The problem posed by this site was one of mixed chemistry. The target, Redox-active disulfide protein 2 from Bacteria, offered a helical face where Phe17, Val24 and Ala25 were greasy but Lys14, Glu18, Lys21 and Glu26 carried charge. Beside it ran a loop, Asp28 to Val33, with charges of both signs and exposed backbone, and Tyr35 lay on a neighbouring strand. A binder had to cover the greasy surface without leaving the charged and polar groups unanswered.

Target sequence: MQIQVLGSGCPTCKKLFELTKQAVAELDLKTEVEYVTDVSKIIEMSVMSSPVLAIDGKPVLLGFLPDIEKIKSILSSGKKTEVKPSKCCCGGKC

The binder was a nanobody, a single antibody domain that reaches its target mainly through three loops, CDR1, CDR2 and CDR3. Its residues are numbered sequentially along the chain.

Starting binder sequence: DVQLQASGGGSVQAGGSLRLSCVASQNLSDTTELGWYRQVPGSQRERVALIYRTVIRYAGSVEGRFTISRDNAKNSIYLQMNNLKPEDSAVYYCRAQDMRAYWGQGTQVTVSS

Predicted complex (target, then binder):
Amino acid sequence: MQIQVLGSGCPTCKKLFELTKQAVAELDLKTEVEYVTDVSKIIEMSVMSSPVLAIDGKPVLLGFLPDIEKIKSILSSGKKTEVKPSKCCCGGKC
Amino acid sequence: DVQLQASGGGSVQAGGSLRLSCVASQNLSDTTELGWYRQVPGSQRERVALIYRTVIRYAGSVEGRFTISRDNAKNSIYLQMNNLKPEDSAVYYCRAQDMRAYWGQGTQVTVSS
């Protein structure tokens, strides 16, 4: 299982990365969380929102900052993509 | 660009102890994920221990014998290895991750029967 957080380095993107690392550690998953800032990768996933949590190259959370229990649920079950319908930008309120 | 320097490896008889140290070139924060990994030739690198904020995790094969710790004042990570077994022989690597992951050079641990 490959776990990636895609973002521009804004505080919200960094917070998602930290929560994802916390969730992976608490679940004792033997995988590493990668932080990706490559704009071409973000565009390739057809996402215009950040932050993004992706599992195996597929975005599963876009454009919002979930609580850690939501992240754990997704990592444990492999749930389908959840997207809030609002545009969220780094440094902006959503 | 965090640079990590691992040390403390060596040869020891089974049942013995070693303490590995890893010194970082920059300050370590509680949001820096820290770990020790090991690798024997021909095998994949295996995570031995992880510390992230208040979470500490160990590989099942070392649970109860190894202790990971950190000293932010010295920018250092430690692995206390007690009751060593021949199967613990490997090259040990420290890892630190904030936004990017950084690896130390390995330090050899050899446990003889």
């Amino acid at each position: 299982m490959q776990i990636q957080v895609l973002g521009s380095g804004c505080p919200t993107c960094k917070k998602l990365f930290e929560l994802t690392k916390q969730a992976v550690a608490e679940l004792d998953l033997k995988t590493e969380v990668e932080y990706v800032t490559d704009v071409s990768k973000i565009i390739e996933m057809s996402v215009m929102s950040s932050p993004v949590l992706a599992i195996d190259g597929k975005p599963v959370l876009l454009g919002f900052l979930p609580d850690i229990e939501k992240i754990k649920s997704i990592l444990s079950s492999g749930k389908k993509t959840e997207v809030k319908p609002s545009k969220c930008c780094c440094g902006g309120k959503c | 660009d965090v640079q990590l320097q691992a040390s403390g490896g060596g040869s020891v008889q089974a049942g013995g102890s070693l303490r590995l140290s890893c010194v970082a070139s920059q300050n370590l924060s509680d949001t820096t994920e820290l770990g020790w990994y090991r690798q024997v030739p021909g095998s994949q690198r295996e995570r031995v221990a992880l510390i992230y904020r208040t979470v500490i995790r160990y590989a099942g094969s070392v649970e109860g014998r190894f202790t990971i710790s950190r000293d932010n004042a010295k920018n250092s990570i430690y692995l206390q290895m007690n009751n060593l077994k021949p199967e613990d022989s490997a090259v040990y690597y420290c890892r630190a991750q904030d936004m990017r992951a950084y690896w130390g050079q390995g330090t050899q641990v050899t446990v003889s029967s």

Structures and outcomes alike were computed, not measured; each verdict on binding is a prediction drawn from a modelled interface.

In the starting model, CDR1 and CDR2 lay over the helix and CDR3 reached Phe17 and Tyr35. Framework Arg47 paired with the target's Asp28. This design was the first running best.

The first trial combined three CDR2 substitutions with one in CDR3: Leu50Phe/Tyr52Pro/Val55Asp/Gln97Leu. Per the model, binding after these changes, relative to the running best, moved sharply downward. Before them, Leu50 and Val55 covered target Ala25, Tyr52 hydrogen-bonded to the backbone of target Glu18, and Gln97 bonded to the backbone of target Val33. The variant gave no trustworthy placement, so its new contacts could not be read. Proline and leucine side chains cannot form the lost hydrogen bonds, which may have contributed, but the four effects could not be separated. The running best stayed as it was.

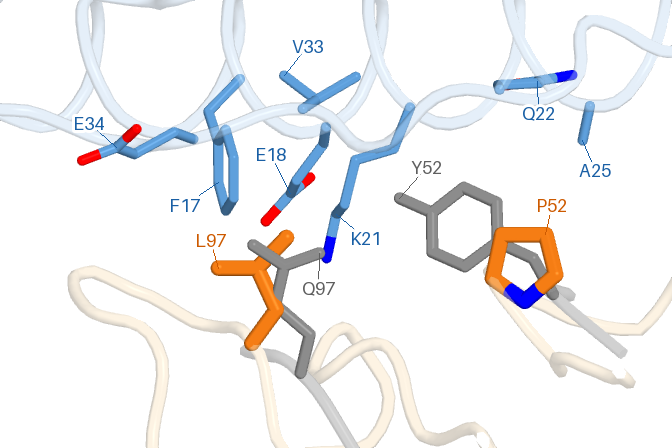
Close-up of Gln97Leu and Tyr52Pro, with old side chains in gray, new ones in orange and target residues, including Phe17, Glu18, Lys21 and Val33, in blue. Throughout, dashed lines are the polar contacts of just the one model drawn; the description keeps to bonds found in a majority of the models.

The second trial paired a CDR2 substitution with one in CDR3: Tyr52Phe/Asp98Trp. The binder's affinity for the target, with the running best as reference, was predicted to be maintained. Phe52 still lay against target Lys21 and Gln22 but lost the hydrogen bond to the backbone of Glu18. Trp98 gained a backbone hydrogen bond to Lys21, and the binder's Arg53 gained one to Gln22. The gains may have offset the loss. The running best was kept.

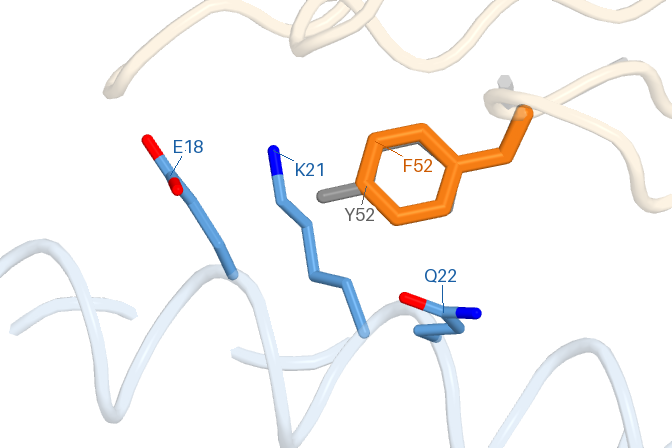
Close-up of Tyr52Phe beside target residues Glu18, Lys21 and Gln22.

The third trial touched all three CDRs: Thr31Met/Leu50Ile/Arg57Ser/Asp98Val. Following these substitutions, the complex with the target was predicted to be far less stable. Arg57 had hydrogen-bonded to the backbone of target Ala25 and Glu26 and lain against Asp28; Thr31 had met Glu18 and Lys21. The model found no dependable pose for the variant. Serine is shorter than arginine and uncharged, a plausible handicap near Asp28, though the blame could not be assigned. The running best did not change.

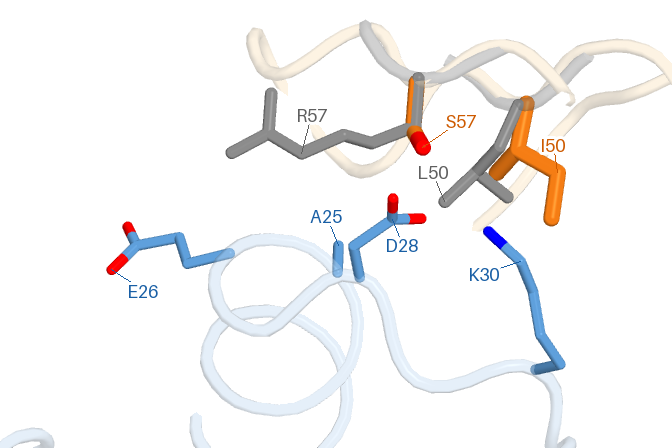
Close-up of Arg57Ser and Leu50Ile, the variant laid onto the earlier design's pose, near target residues Ala25, Glu26 and Asp28.

The fourth trial made one CDR1 substitution, Thr31His. Predicted affinity for the Thr31His variant stayed about the same. The threonine had rested on target Glu18 and made a backbone hydrogen bond to Lys21. The histidine kept both contacts and added a hydrogen bond to Glu18, while the binder's Arg57 also came against Glu26. The contacts do not explain why these additions brought no predicted gain. The running best stood.

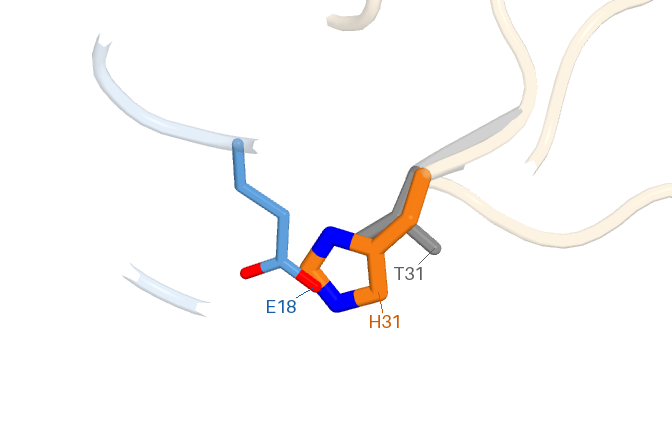
Close-up of Thr31His beside target residue Glu18.

The fifth trial spread four substitutions over the CDRs: Glu33Ile/Arg53Glu/Val55Thr/Met99Asp. It was through this set that the binder was modified, and its predicted affinity for the target fell steeply. Met99 in CDR3 had nestled among target Lys14, Phe17 and Tyr35, and Glu33 in CDR1 had lain on Lys21. The new arrangement was too uncertain to interpret. A charged aspartate probably suits the two aromatic rings poorly, but three other changes came with it. The running best was retained.

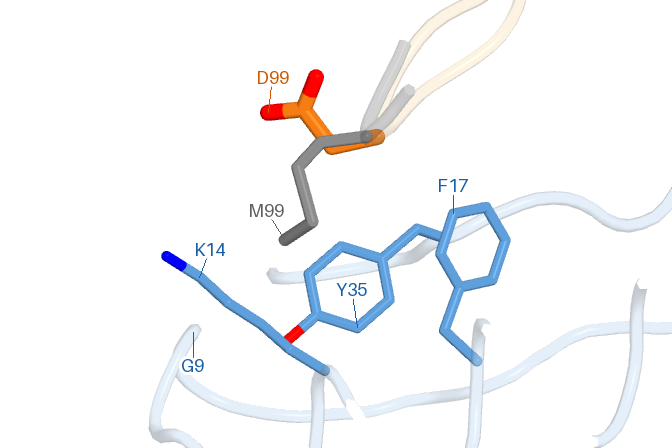
Close-up of Met99Asp, the variant laid onto the earlier design's pose, near target residues Lys14, Phe17 and Tyr35.

The sixth trial also touched every CDR: Glu33Tyr/Arg57Lys/Arg95Asn/Asp98Thr. With these substitutions applied, binding was predicted to go down by a large margin. Arg57 had held the backbone of target Ala25 and Glu26, and Arg95 in CDR3 had lain against Glu32. No reliable contacts emerged for the replacements. Asparagine gave up arginine's positive charge beside the acidic Glu32, one possible cost among several. The running best remained in place.

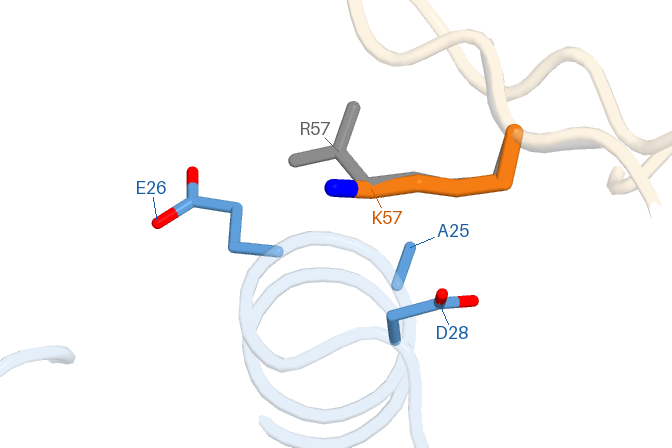
Close-up of Arg57Lys near target residues Ala25, Glu26 and Asp28.

The seventh trial joined a CDR1 substitution to one in CDR3: Glu33Ala/Met99Tyr. Per the model, binding after the pair, relative to the running best, moved upward. Ala33 made only marginal contact with target Lys21, where Glu33 had rested. Tyr99 kept methionine's contacts with Lys14, Phe17 and Tyr35 and added a hydrogen bond to Glu18; the binder's Asp98 gained a backbone hydrogen bond to Lys21. Tyrosine's combination of ring and hydroxyl plausibly suited this mixed patch, although the pair was not separated. This variant became the running best.

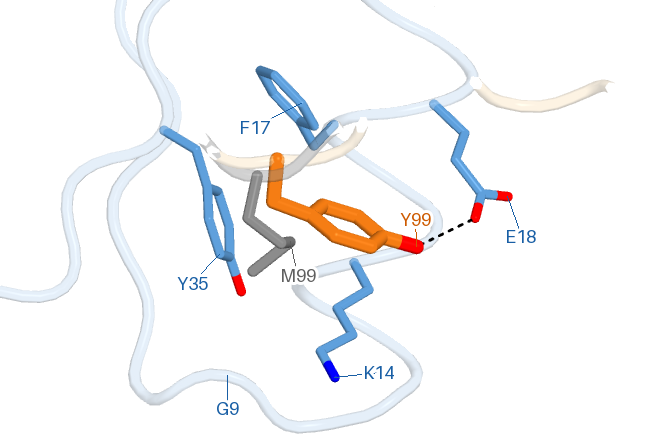
Close-up of Met99Tyr among target residues Lys14, Phe17, Glu18 and Tyr35.

The eighth trial changed one residue in CDR2 and one in CDR3: Val55Ile/Arg95Ile. The binder's affinity for the target, with the running best as reference, was predicted to decrease greatly. Val55 had covered target Ala25 and Glu26, while Arg95 had formed a salt bridge with Glu32. The variant's pose could not be trusted. Isoleucine cannot make that salt bridge, which may account for part of the drop. The running best was unchanged.

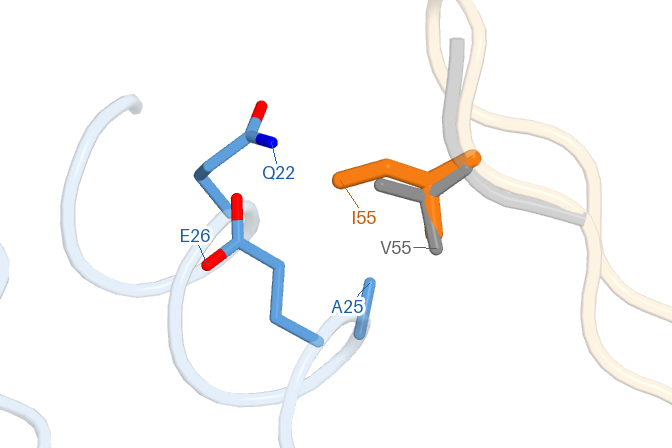
Close-up of Val55Ile, the variant laid onto the earlier design's pose, near target residues Gln22, Ala25 and Glu26.

The ninth trial again paired CDR2 with CDR3: Leu50Ile/Tyr99Arg. Following the two substitutions, the modelled complex with the target was much less stable. Leu50 had sat on target Ala25, and Tyr99 had joined Phe17 and Tyr35 while hydrogen-bonding to Glu18. The contacts of the new side chains were left unresolved. Arginine brought positive charge close to Lys14, a likely source of repulsion, but Leu50Ile was not tested apart from it. The running best carried on.

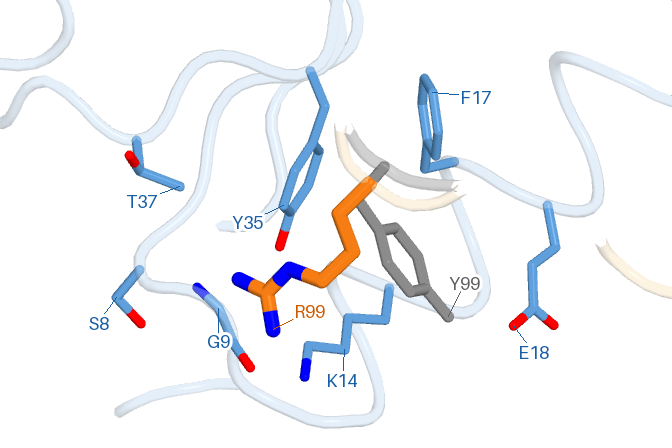
Close-up of Tyr99Arg, the variant laid onto the earlier design's pose, near target residues Lys14, Phe17, Glu18 and Tyr35.

The tenth trial returned to CDR1 with a single substitution, Ala33Trp. Predicted affinity for the Ala33Trp variant went up. Alanine had scarcely reached target Lys21; tryptophan covered Lys21, Val24, Ala25 and Glu32. Around it, the binder's Arg47 exchanged its salt bridge with Asp28 for one with Glu32 and bonded to the backbone of Thr31. The broad aromatic surface probably helped by covering the greasy part of the helix. This variant became the running best.

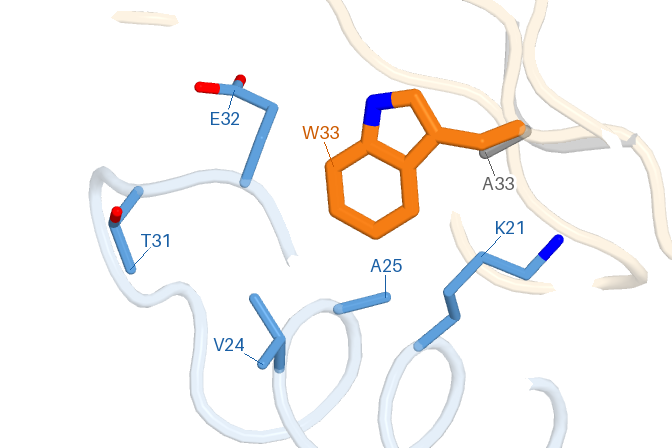
Close-up of Ala33Trp near target residues Lys21, Val24, Ala25 and Glu32.

The eleventh trial made one CDR2 substitution, Val55Tyr. It was through Val55Tyr that the binder was modified, and its predicted affinity for the target fell a long way. Tyr55 kept valine's contacts with target Ala25 and Glu26, reached Gln22 and hydrogen-bonded to Glu26. The binder's Arg53 gained a salt bridge with Glu18, while its Tyr52 lost contact with Ala25. That one loss hardly explains so large a fall. The running best was kept.

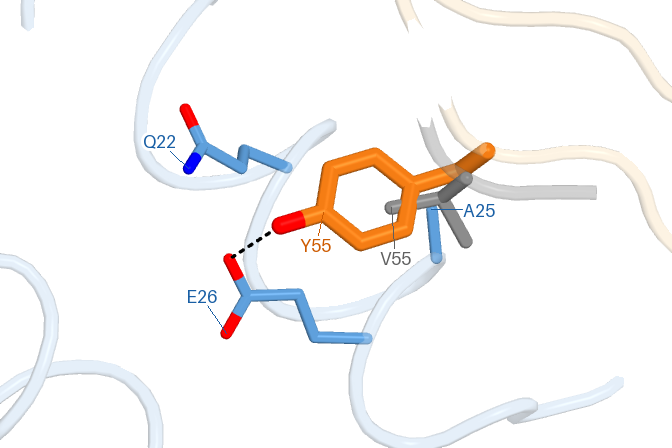
Close-up of Val55Tyr near target residues Gln22, Ala25 and Glu26.

The twelfth trial combined Thr31Ala/Tyr52Pro/Asp98Glu/Tyr99Asp, one change in CDR1, one in CDR2 and two in CDR3. With all four in place, binding was predicted to go down heavily. Tyr52 had bonded to the backbone of target Glu18, and Tyr99 had both met the aromatic residues and bonded to Glu18's side chain. The replacements had no pose worth reading. Asp99 would have put like charge near Glu18, a possible penalty that the trial did not isolate. The running best did not move.

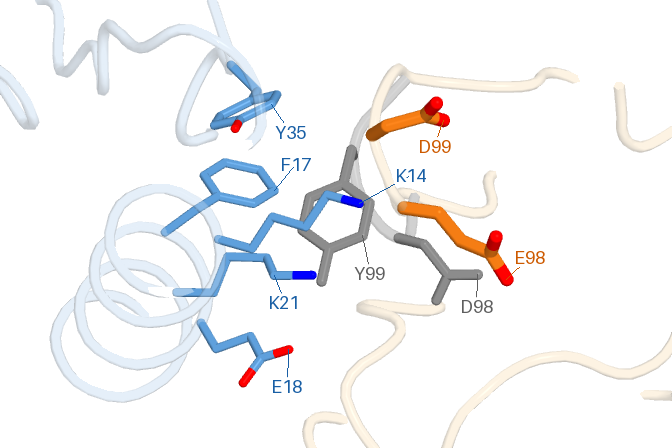
Close-up of Tyr99Asp and Asp98Glu, the variant laid onto the earlier design's pose, near target residues Phe17, Glu18, Lys21 and Tyr35.

The thirteenth trial tested Val55Thr alone in CDR2. Per the model, binding after Val55Thr, relative to the running best, moved neither up nor down to any real extent. Threonine stayed against target Ala25 and Glu26 and added a hydrogen bond to Gln22, while the binder's Tyr52 lost contact with Ala25. Its similar size to valine may explain the tolerance. The running best stayed.

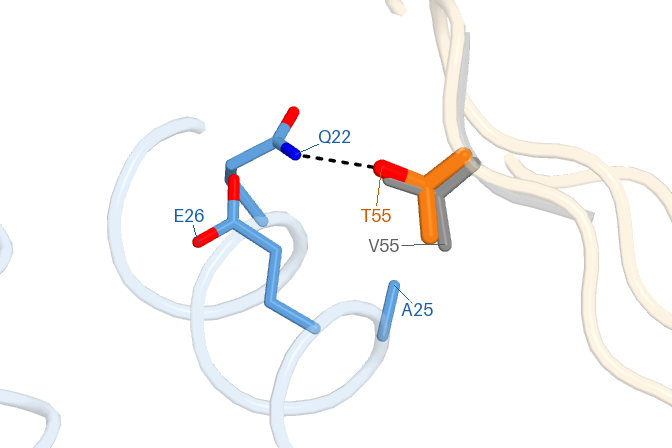
Close-up of Val55Thr near target residues Gln22, Ala25 and Glu26.

The fourteenth trial tested Arg57Leu alone, also in CDR2. The binder's affinity for the target, with the running best as reference, was predicted to decrease markedly. Arg57 had hydrogen-bonded to the backbone of target Ala25 and Glu26 and lain against Asp28. The model gave no firm position for Leu57. Leucine's side chain can neither form those hydrogen bonds nor offer Asp28 a positive charge, which probably mattered. The running best held.

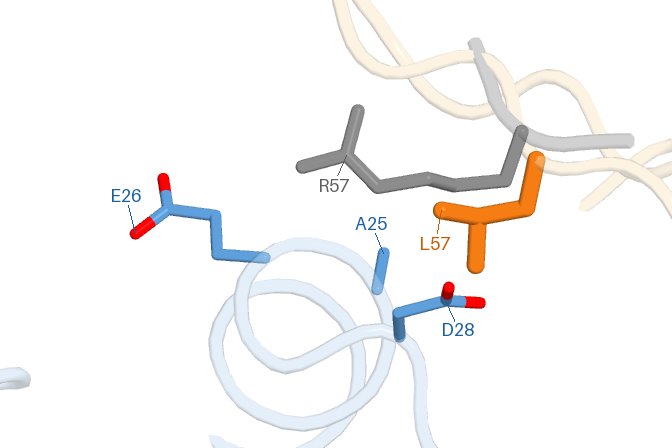
Close-up of Arg57Leu near target residues Ala25, Glu26 and Asp28.

The fifteenth trial changed all three CDRs: Trp33Arg/Arg53Tyr/Asp98Trp/Tyr99Glu. Following these substitutions, the complex with the target was predicted to be far less stable. Trp33 had covered target Lys21, Val24 and Ala25, and Tyr99 had engaged Phe17, Glu18 and Tyr35. How the new residues would sit remained unclear. Arg33 would have brought positive charge near Lys21, a plausible but unproven cause. The running best was untouched.

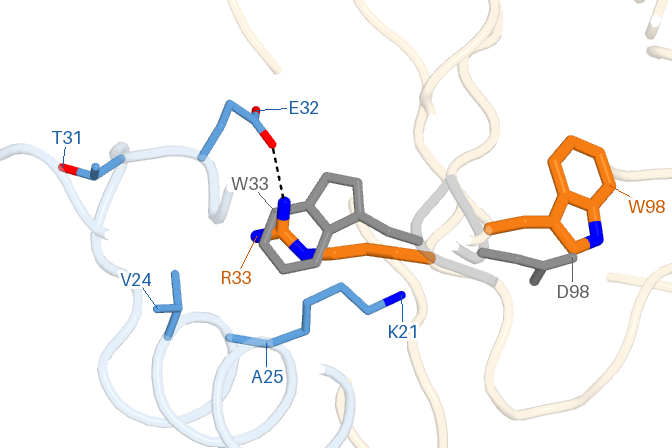
Close-up of Trp33Arg and Asp98Trp near target residues Lys21, Val24, Ala25 and Glu32.

The sixteenth trial combined Thr31Ser/Leu50Phe/Arg95Gln/Asp98Trp, again across all three CDRs. Predicted affinity for this variant went down by a wide margin. Phe50 still covered target Ala25, and Ser31 and Trp98 kept backbone hydrogen bonds to Lys21. However, Ser31 lost contact with Glu18 and Gln95 hardly touched Glu32. Elsewhere in the binder, Trp33 came away from Lys21 and Glu32, and Tyr37 lost its hydrogen bond to Glu32. Weaker engagement of Glu32 may have contributed. The running best was retained.

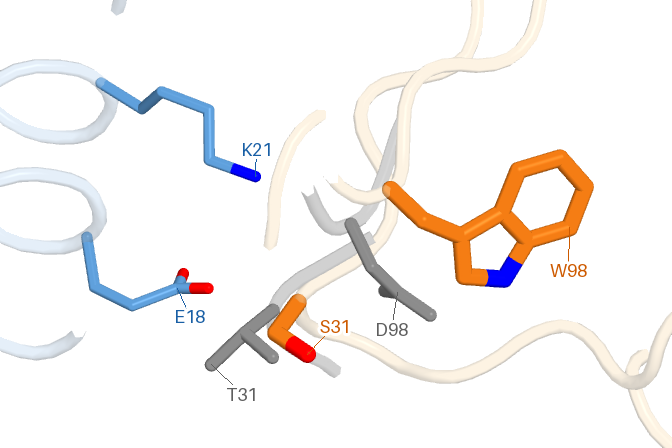
Close-up of Thr31Ser and Asp98Trp near target residues Glu18 and Lys21.

The seventeenth trial made two CDR2 and two CDR3 substitutions: Arg53Gln/Val55Thr/Asp98Glu/Ala101Asp. It was through this set that the binder was modified, and its predicted affinity for the target rose. Gln53 lost arginine's hydrogen bond to target Gln22, Thr55 kept only Ala25, and Glu98 preserved the backbone hydrogen bond to Lys21. Residue 101 touched nothing on the target before or after. Tyr99 now lay on Glu18, but contacts from Trp33, Tyr52 and Arg95 were lost, so the contacts do not explain the gain. This variant became the running best.

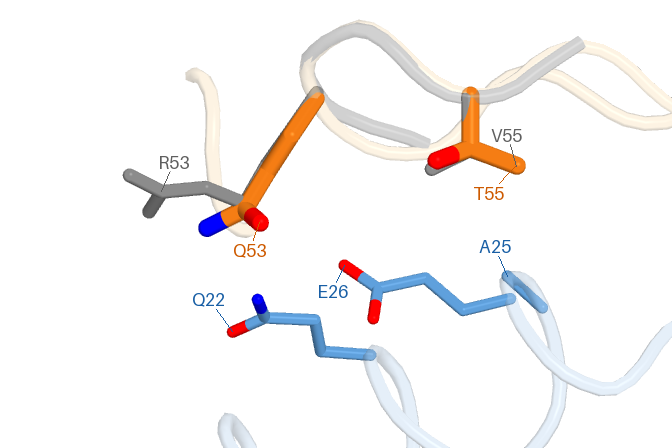
Close-up of Val55Thr and Arg53Gln near target residues Gln22, Ala25 and Glu26.

The eighteenth trial made one CDR1 substitution, Asp30Ile. With Asp30Ile applied, binding was predicted to stay about flat. Neither the aspartate nor the isoleucine made a lasting contact with the target, which probably explains the small effect. The running best was not replaced.

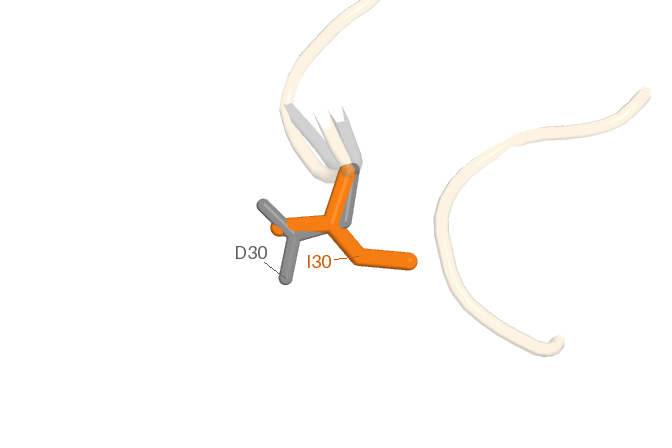
Close-up of Asp30Ile, with no target residue close enough to be drawn.

The overall best was therefore the variant from the seventeenth trial, predicted to bind far better than the starting design, with moderate confidence in its modelled interface. It differed from the start by Glu33Trp/Arg53Gln/Val55Thr/Asp98Glu/Met99Tyr/Ala101Asp.

Final binder sequence: DVQLQASGGGSVQAGGSLRLSCVASQNLSDTTWLGWYRQVPGSQRERVALIYQTTIRYAGSVEGRFTISRDNAKNSIYLQMNNLKPEDSAVYYCRAQEYRDYWGQGTQVTVSS

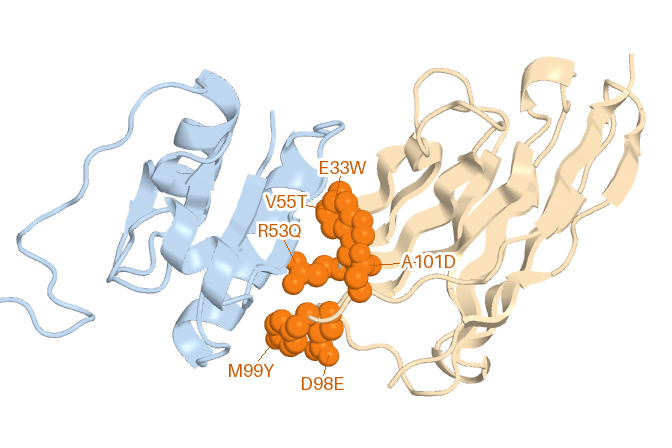
The whole final complex, with the target in pale blue, the binder in pale orange and the side chains that differ from the start as orange spheres.

What this target wants, so far as the predictions go, is aromatic cover combined with well-placed polar groups. They favor a broad aromatic at binder position 33, where tryptophan alone improved on alanine. At 99 they favor tyrosine, which meets target Phe17 and Tyr35 and bonds to Glu18; aspartate, glutamate and arginine there appeared only in variants that did far worse, always with other changes.

Position 57 is best left as arginine, to hold the backbone of target Ala25 and Glu26; leucine alone was costly. Arginines at 47 and 95 answer target Glu32 in the final model. Replacements at 95 always accompanied large losses, but never alone, and 47 was never varied.

Position 55 favors a small side chain: valine and threonine were nearly equivalent, whereas tyrosine alone was poor despite its added contacts. Leucine at 50 and glutamine at 97 are prudent to keep, though their replacements were tested only in groups. Tyrosine at 52 tolerated phenylalanine alongside a second change, while proline appeared only in failing groups. Position 31 accepted histidine, and 98 can serve through its backbone bond to Lys21, so its best side chain remains unsettled. The predictions advise against placing charge among the target's aromatics, giving up Arg57, or judging a substitution by its number of contacts alone.